# Designing a minibinder against a DUF4242 protein

An isoleucine near the end of the target, a bacterial DUF4242 domain-containing protein, offers a binder both a backbone to pair with and a hydrophobic side chain to cover. Our 94-residue minibinder uses both. All structures and binding effects here are computed, not measured.

Target sequence: MTGTDQSPLNRYLVETYWPGVTESQLVATTRRASNAAVMLTTQGTEIRCVHAMLVSKDEVSFCLFEADSEHTVAEACHDAGLRFDRILQVIQIEAPTM

Starting binder: GEPVYKAEGTVTAEEVIINGKTYIMYTVKNLRFLDENGEVILEQKPARINMFYDKDEDEDGGFIEIPLEAYEEIVERLDIDAVAEALFDLFRRN

Structure prediction before any mutation:
């Protein structure tokens, strides 16, 4: 998938300051977030969890969602038990083709 | 959009793990876009603009995530393809 596709969904980055976080904790949290997104999708709301990342030095995690709104992302996070400090809509740009 | 010659800013790099794979995340502060005379044509406040690069790739593959607010300001003034090239060049220099 390129970063300039015509997806109708927006991209949201969920930022969590998470002291002491481990990779296994992030994987488990991401699984819960993905399951929450699937449940919302079965109920007619468009959302998917794309990936999560860990910035170990800063003890910050980021979860990327594709969703119809920020509210939907917040709902998925609540359902998954994912605490967050902010949700920020982002645009992805892929490297220029050579 | 206006042509962009160069981007400048303070870049930091950190290793991040995405789905068990290690990437380099570049973050830029005090991002400025310059014309060919070195004049600043757009300056971004310290919004987090990140590039993710697979450290094992030989190519300049990767992607940039830009906060929507910053993206909207950029595309209002500048050619987005030129901006993307300038940003990737900036990150490659660091």
């Amino acid at each position: 998938m390129t970063g300039t596709d015509q997806s109708p969904l927006n991209r949201y980055l969920v930022e969590t300051y998470w002291p002491g976080v481990t990779e296994s904790q992030l994987v488990a949290t991401t699984r819960r977030a993905s399951n929450a997104a699937v449940m919302l999708t079965t109920q007619g709301t468009e959302i998917r969890c794309v990936h999560a990342m860990l910035v170990s030095k800063d003890e910050v995690s980021f979860c990327l969602f594709e969703a119809d709104s920020e509210h939907t992302v917040a709902e998925a996070c609540h359902d998954a038990g994912l605490r967050f400090d902010r949700i920020l809509q982002v645009i992805q740009i892929e490297a220029p083709t050579m | 959009g206006e042509p962009v010659y160069k981007a400048e800013g303070t870049v930091t790099a950190e290793e991040v793990i995405i789905n068990g794979k290690t990437y380099i995340m570049y973050t830029v502060k005090n991002l400025r876009f310059l014309d060919e005379n070195g004049e600043v044509i757009l300056e971004q406040k310290p919004a987090r603009i990140n590039m993710f690069y697979d450290k094992d790739e030989d190519e300049d593959g990767g992607f940039i995530e830009i906060p929507l607010e910053a993206y909207e300001e950029i595309v209002e003034r500048l050619d987005i393809d030129a901006v993307a090239e300038a940003l990737f060049d900036l990150f490659r220099r660091n």

The binder's strand 7 pairs with the target strand carrying that isoleucine, Ile93, while helices 1 and 2 lean against the same stretch. Binder strand 2 meets a second patch, around target His51 to Asp58. Each candidate is made from the parent, the best design so far, and compared with it.

## 1. Ile18Leu

Q: Is Ile18Leu likely to strengthen binding?

A: No, it is probably neutral. On strand 2, either isomer rests against target His51 and Met53, so the position of the branch seems unimportant.

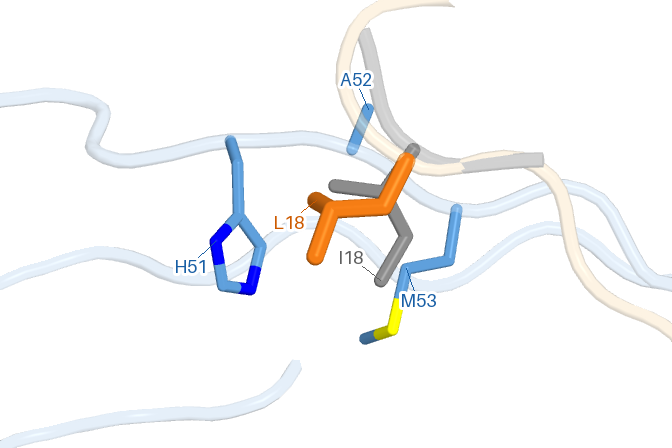
Ile18Leu beside target His51, Ala52 and Met53, with the old side chain gray, the new one orange and target residues blue. The close-ups each come from a single predicted structure, whose polar contacts are dashed; the text goes by what most predictions agree on, which may be fewer bonds.

## 2. Ile66Glu

Q: Does Ile66Glu help or harm binding?

A: It harms predicted binding severely. Ile66, on strand 7, pairs its backbone with target Ile91 and touches target Ile93. With glutamate, no reliable bound arrangement emerges, plausibly because a charge is costly to bury among hydrophobic groups.

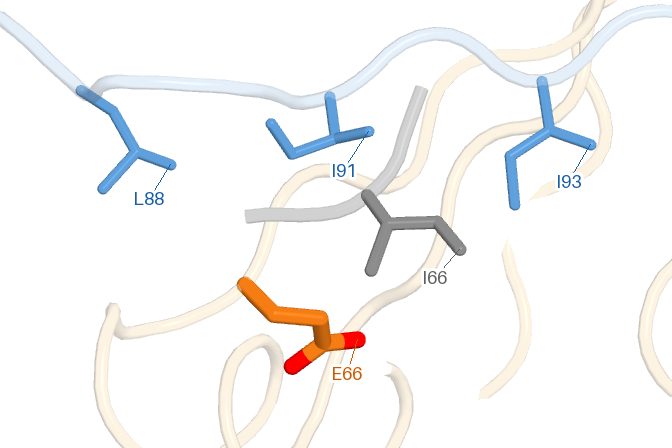
Ile66Glu laid onto the parent's pose, near target Leu88, Ile91 and Ile93.

## 3. Gly62Met and Ile64Glu

Q: Is the binder improved by Gly62Met with Ile64Glu?

A: It appears not; predicted binding worsens greatly. These strand 7 positions form backbone hydrogen bonds with target Ala95 and Ile93, respectively, and the candidate cannot be placed with confidence. Added bulk, added charge or both could upset the pairing.

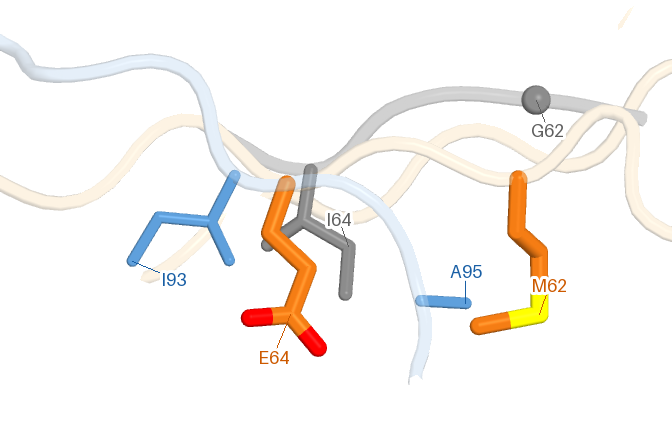
Gly62Met and Ile64Glu beside target Ile93 and Ala95.

## 4. Leu68Ile

Q: Is Leu68Ile a help, a hindrance or neither?

A: Neither, by prediction. This helix 1 residue keeps its backbone bond to target Gln89 and still lies against target Gln89 and Ile91. A similarly sized hydrophobic group apparently serves equally well.

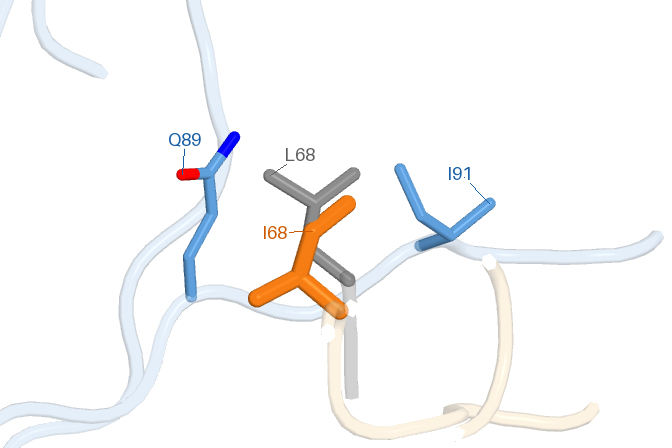
Leu68Ile beside target Gln89 and Ile91.

## 5. Ala84Lys

Q: How should Ala84Lys rank against the parent?

A: About level in computed binding. On helix 2, alanine only grazes target Ile93 and Pro96. The longer lysine settles against Ile93, but binder Ile80 loses its contact there, so gain and loss may cancel.

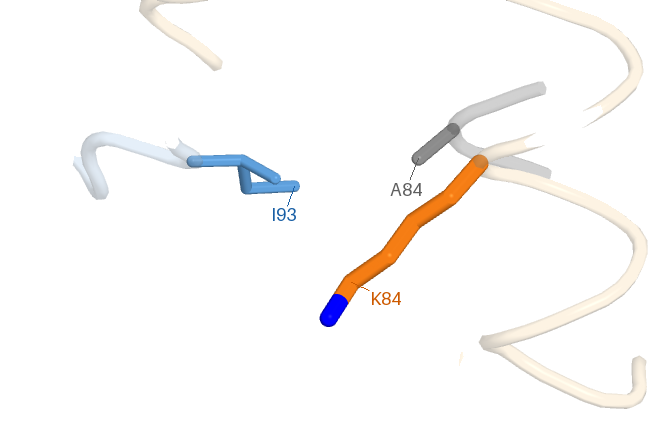
Ala84Lys beside target Ile93.

## 6. Ile18Arg

Q: What happens to binding with Ile18Arg?

A: It probably stays level. Arginine preserves the packing against target His51 and Met53 and adds a hydrogen bond to His51. That bond may only repay the cost of drawing a charged group away from water.

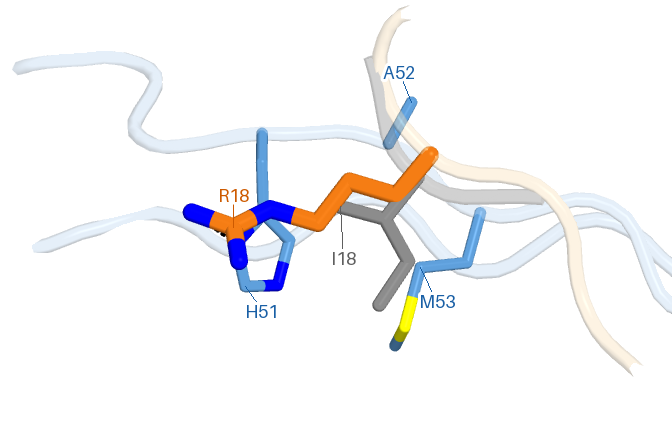
Ile18Arg beside target His51, Ala52 and Met53.

## 7. Phe52Ala

Q: Is Phe52Ala likely to strengthen binding?

A: No, it is probably neutral. The ring on strand 6 touches target Met53, whereas alanine makes no lasting contact. The ring seems dispensable, perhaps because binder Ile18 also covers Met53.

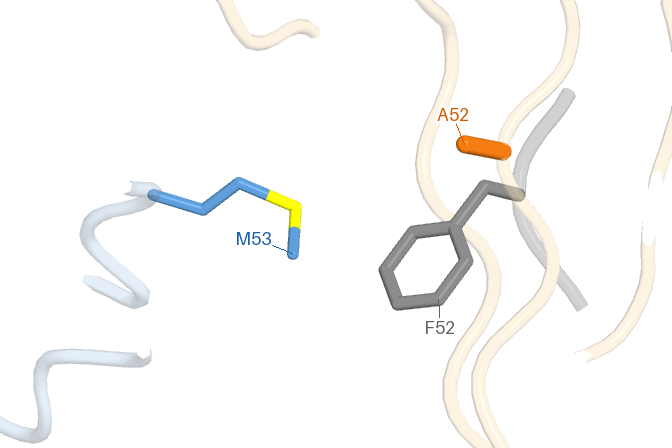
Phe52Ala beside target Met53.

## 8. Tyr71Met and Glu85Tyr

Q: Do Tyr71Met and Glu85Tyr together help or harm?

A: They harm predicted binding. In the parent, Tyr71 on helix 1 meets target Ile91, and Glu85 on helix 2 meets target Pro96. The candidate's placement is uncertain. Losing one ring or adding the other may disturb the helices' fit, but we cannot separate the effects.

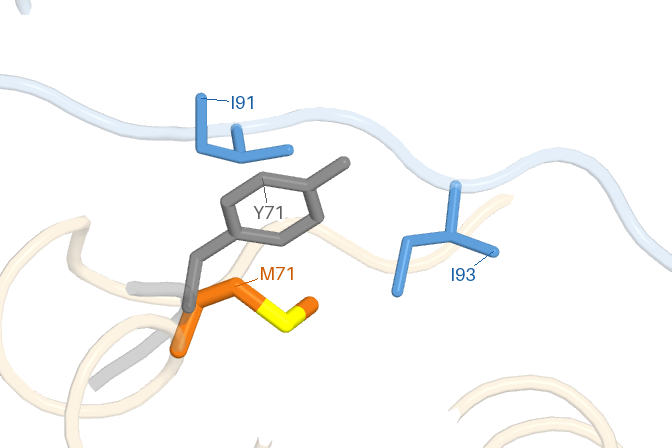
Tyr71Met beside target Ile91 and Ile93.

## 9. Glu14Asp

Q: Is the binder improved by Glu14Asp?

A: It appears not; predicted binding hardly changes. The shorter side chain on strand 2 gains contact with target Val55, but still holds a negative charge near target Asp58, so any repulsion presumably remains.

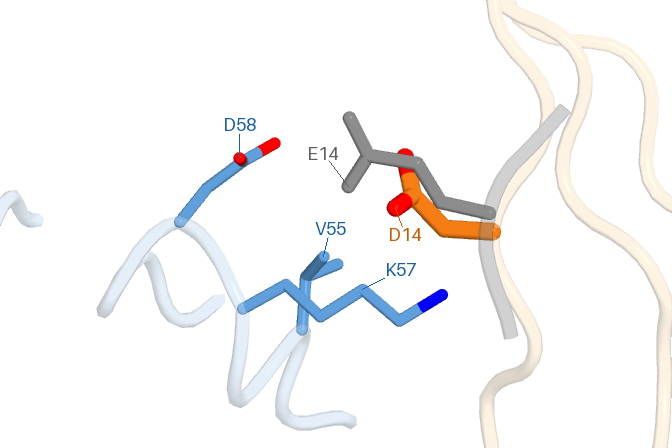
Glu14Asp beside target Val55, Lys57 and Asp58.

## 10. Ile17Leu

Q: What is your verdict on Ile17Leu?

A: Neither help nor hindrance is predicted. Both residues touch target Glu23 and bond to the backbone of target Leu54. That bond uses the main chain of strand 2, which leucine supplies just as well.

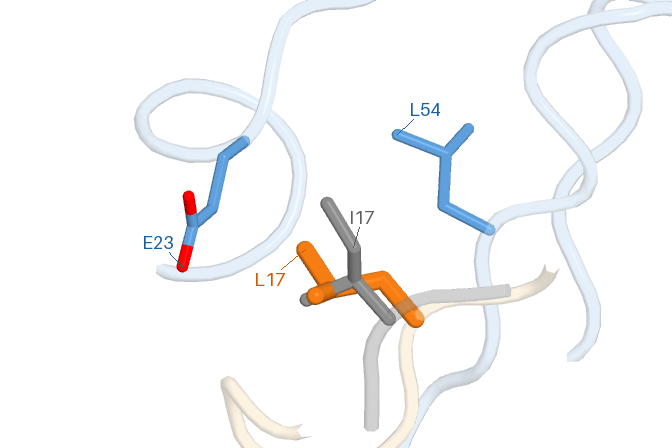
Ile17Leu beside target Glu23 and Leu54.

## 11. Glu14Lys

Q: How should Glu14Lys rank against the parent?

A: Above it in predicted binding. Where glutamate faces a like charge, lysine forms a salt bridge with target Asp58 and lies against both it and target Val55. Aspartate also reaches Val55 without benefit, so charge reversal is the likely cause. This candidate becomes the parent.

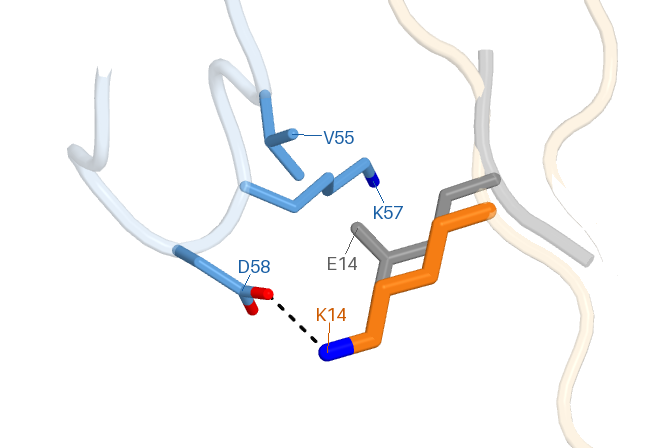
Glu14Lys beside target Val55, Lys57 and Asp58.

## 12. Phe88Ile

Q: What happens to binding with Phe88Ile?

A: It probably stays level. On helix 2, phenylalanine touches target Pro96 and Met98, while isoleucine keeps only Pro96. Elsewhere, binder Arg48 gains a salt bridge to target Glu15, possibly offsetting the loss. The parent stays unchanged.

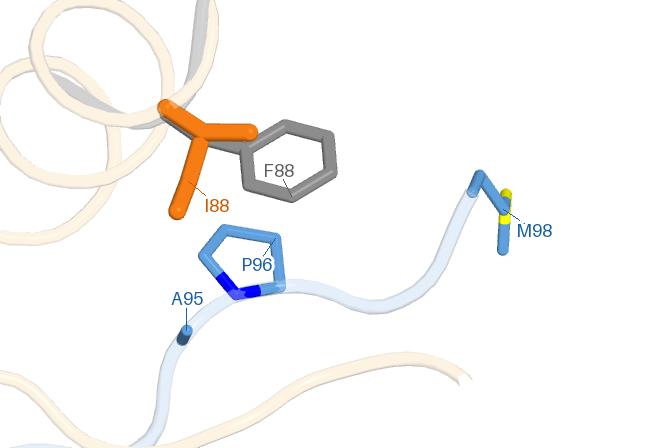
Phe88Ile beside target Ala95, Pro96 and Met98.

## 13. Ile66Trp

Q: Is Ile66Trp likely to strengthen binding?

A: No, it probably weakens it greatly. Tryptophan keeps the backbone bond to target Ile91 and the contact with target Ile93, but binder Leu68 loses Ile91 and binder Ile80 loses Ile93. New contacts, from binder Tyr71 to Ile93 and binder Arg48 to target Glu15, do not compensate. The large ring seems to crowd its neighbors, so being hydrophobic is not enough here.

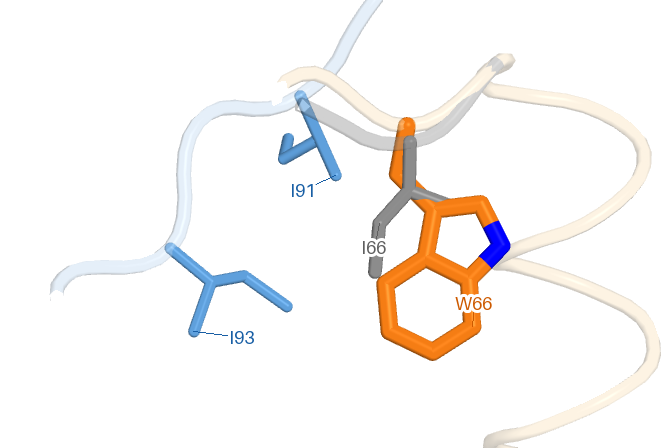
Ile66Trp beside target Ile91 and Ile93.

## 14. Gly61Ser and Phe88Ile

Q: Do Gly61Ser and Phe88Ile together help or harm?

A: Neither, by prediction. The loop glycine only brushes target Thr97, and serine finds no steady partner. Ile88 retains target Pro96 and Met98 and adds Ala95, while binder Arg48 again bridges to target Glu15. These gains apparently matter little, and the pair is not kept.

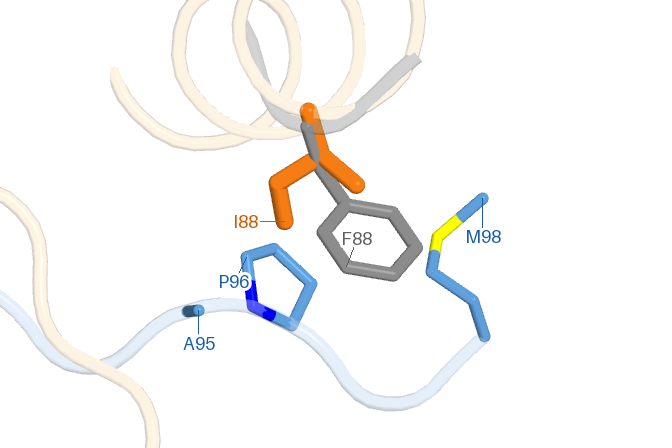
Phe88Ile beside target Ala95, Pro96 and Met98.

## 15. Glu65Met and Phe88Ile

Q: Is the binder improved by Glu65Met with Phe88Ile?

A: It appears so; predicted binding strengthens. Glu65 on strand 7 merely skims the target, whereas methionine nestles against target Leu13, Met53, Leu64, Val90 and Gln92. Ile88 touches target Ala95 and Pro96 rather than Pro96 and Met98, and binder Ile66 loses its packing with target Ile93.

Since Phe88Ile alone is neutral in the same parent, the gain probably comes from methionine, whose flexible, uncharged chain suits this mostly hydrophobic patch. Both swaps join Lys14 in the new parent.

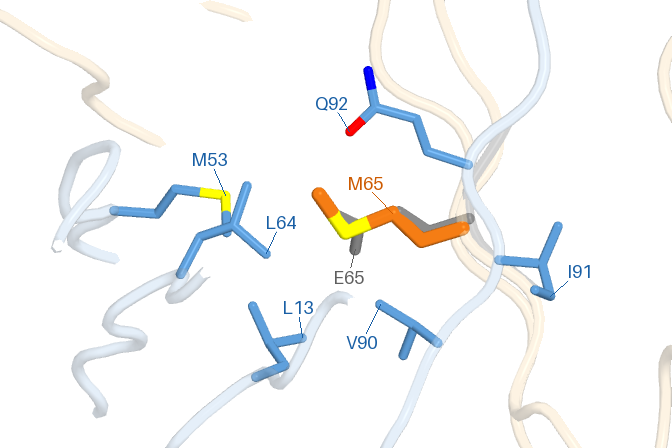
Glu65Met beside target Leu13, Met53, Leu64, Val90, Ile91 and Gln92.

## 16. Gly62Ser and Met65Arg

Q: Is Gly62Ser with Met65Arg a help, a hindrance or neither?

A: A large predicted hindrance. Serine keeps the backbone bond to target Ala95. Arginine touches target Leu13 and Val90 and hydrogen-bonds to Gln92, but gives up Met53 and Leu64. Binder Val16 and Met25 also lose target Leu54 and Val55, respectively. Charge in the hydrophobic patch is a plausible cause, though serine may contribute.

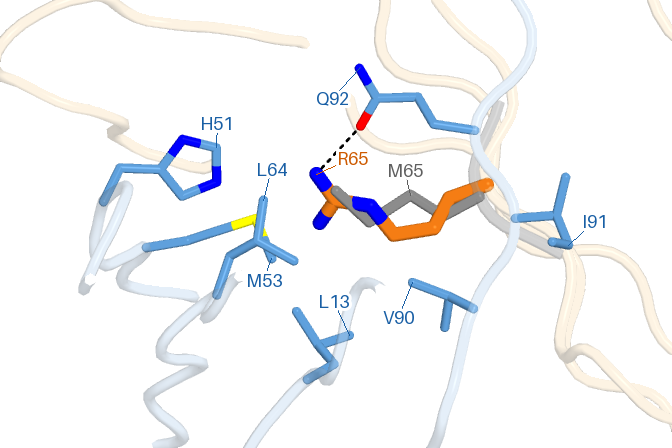
Met65Arg among target residues including Leu13, Met53, Leu64, Val90 and Gln92.

## 17. Ile18Leu

Q: How should Ile18Leu rank against the present parent?

A: About level in modelled binding. Leucine again preserves the contacts with target His51 and Met53, suggesting that this position stays tolerant despite the changes elsewhere.

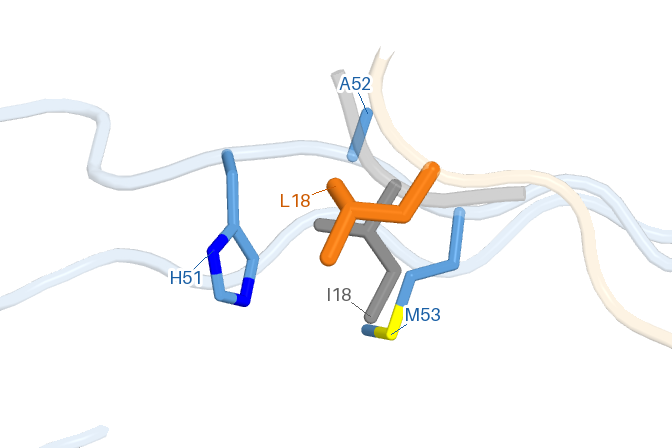
Ile18Leu beside target His51, Ala52 and Met53.

## 18. Ile66Gln

Q: What happens to binding with Ile66Gln?

A: It probably deteriorates sharply. Isoleucine pairs its backbone with target Ile91, while glutamine yields no dependable complex. Glutamine is uncharged, so charge alone cannot explain this position. Taken with glutamate and tryptophan, it suggests a need for both modest size and nonpolar character.

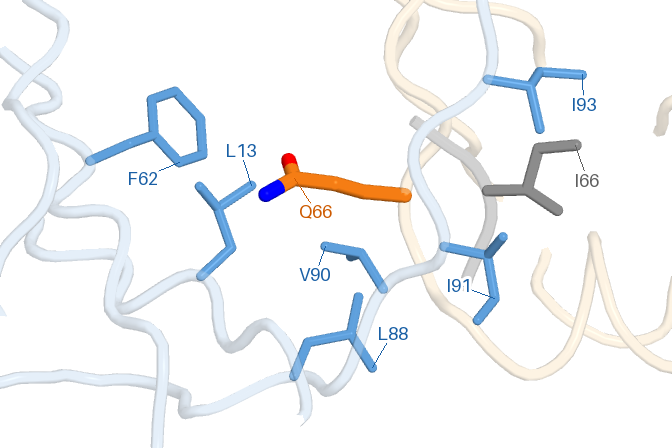
Ile66Gln laid onto the parent's pose, near target Leu13, Phe62, Leu88, Val90, Ile91 and Ile93.

## 19. Phe63Trp

Q: Is Phe63Trp likely to strengthen binding?

A: Yes, that is the prediction. Both rings lie against target Gln92 from strand 7, and binder Met65 now loses its contact with that residue. The broader ring may cover Gln92 better, but the contacts alone do not explain the gain. The swap is kept.

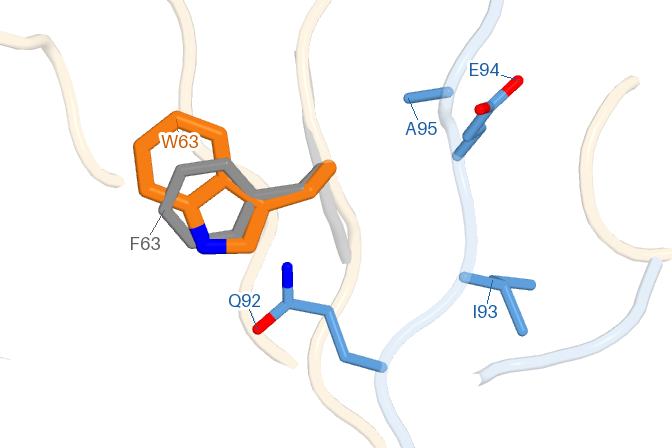
Phe63Trp beside target Gln92, Ile93, Glu94 and Ala95.

## What this target wants

The best design carries Glu14Lys, Phe63Trp, Glu65Met and Phe88Ile. It is predicted to bind far better than the start, with a confidently modelled interface.

Final binder: GEPVYKAEGTVTAKEVIINGKTYIMYTVKNLRFLDENGEVILEQKPARINMFYDKDEDEDGGWIMIPLEAYEEIVERLDIDAVAEALIDLFRRN

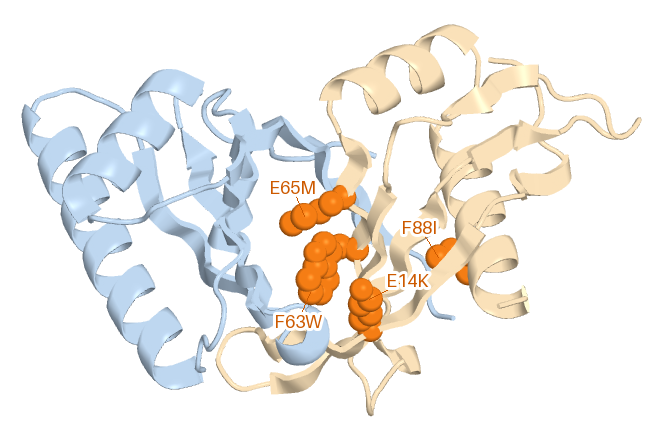
The final complex, with the target pale blue, the binder pale orange and side chains that differ from the start as orange spheres.

The predictions favor an interface built on backbone bonds from binder positions 62, 64, 66 and 68 to target Ala95, Ile93, Ile91 and Gln89, supported by position 17 pairing with target Leu54. On that frame, they favor a compact hydrophobic residue at 66, methionine at 65 reaching toward target Leu13 and Leu64, tryptophan at 63 over target Gln92, and a positive charge at 14 facing target Asp58. Binder positions 17, 18, 52, 68, 84 and 88 tolerate the swaps tried.

They disfavor polar or very bulky side chains at binder position 66. The paired swaps also counsel keeping the binder's Gly62, Ile64, Tyr71 and Glu85 and avoiding charge at 65, although those individual effects remain unresolved.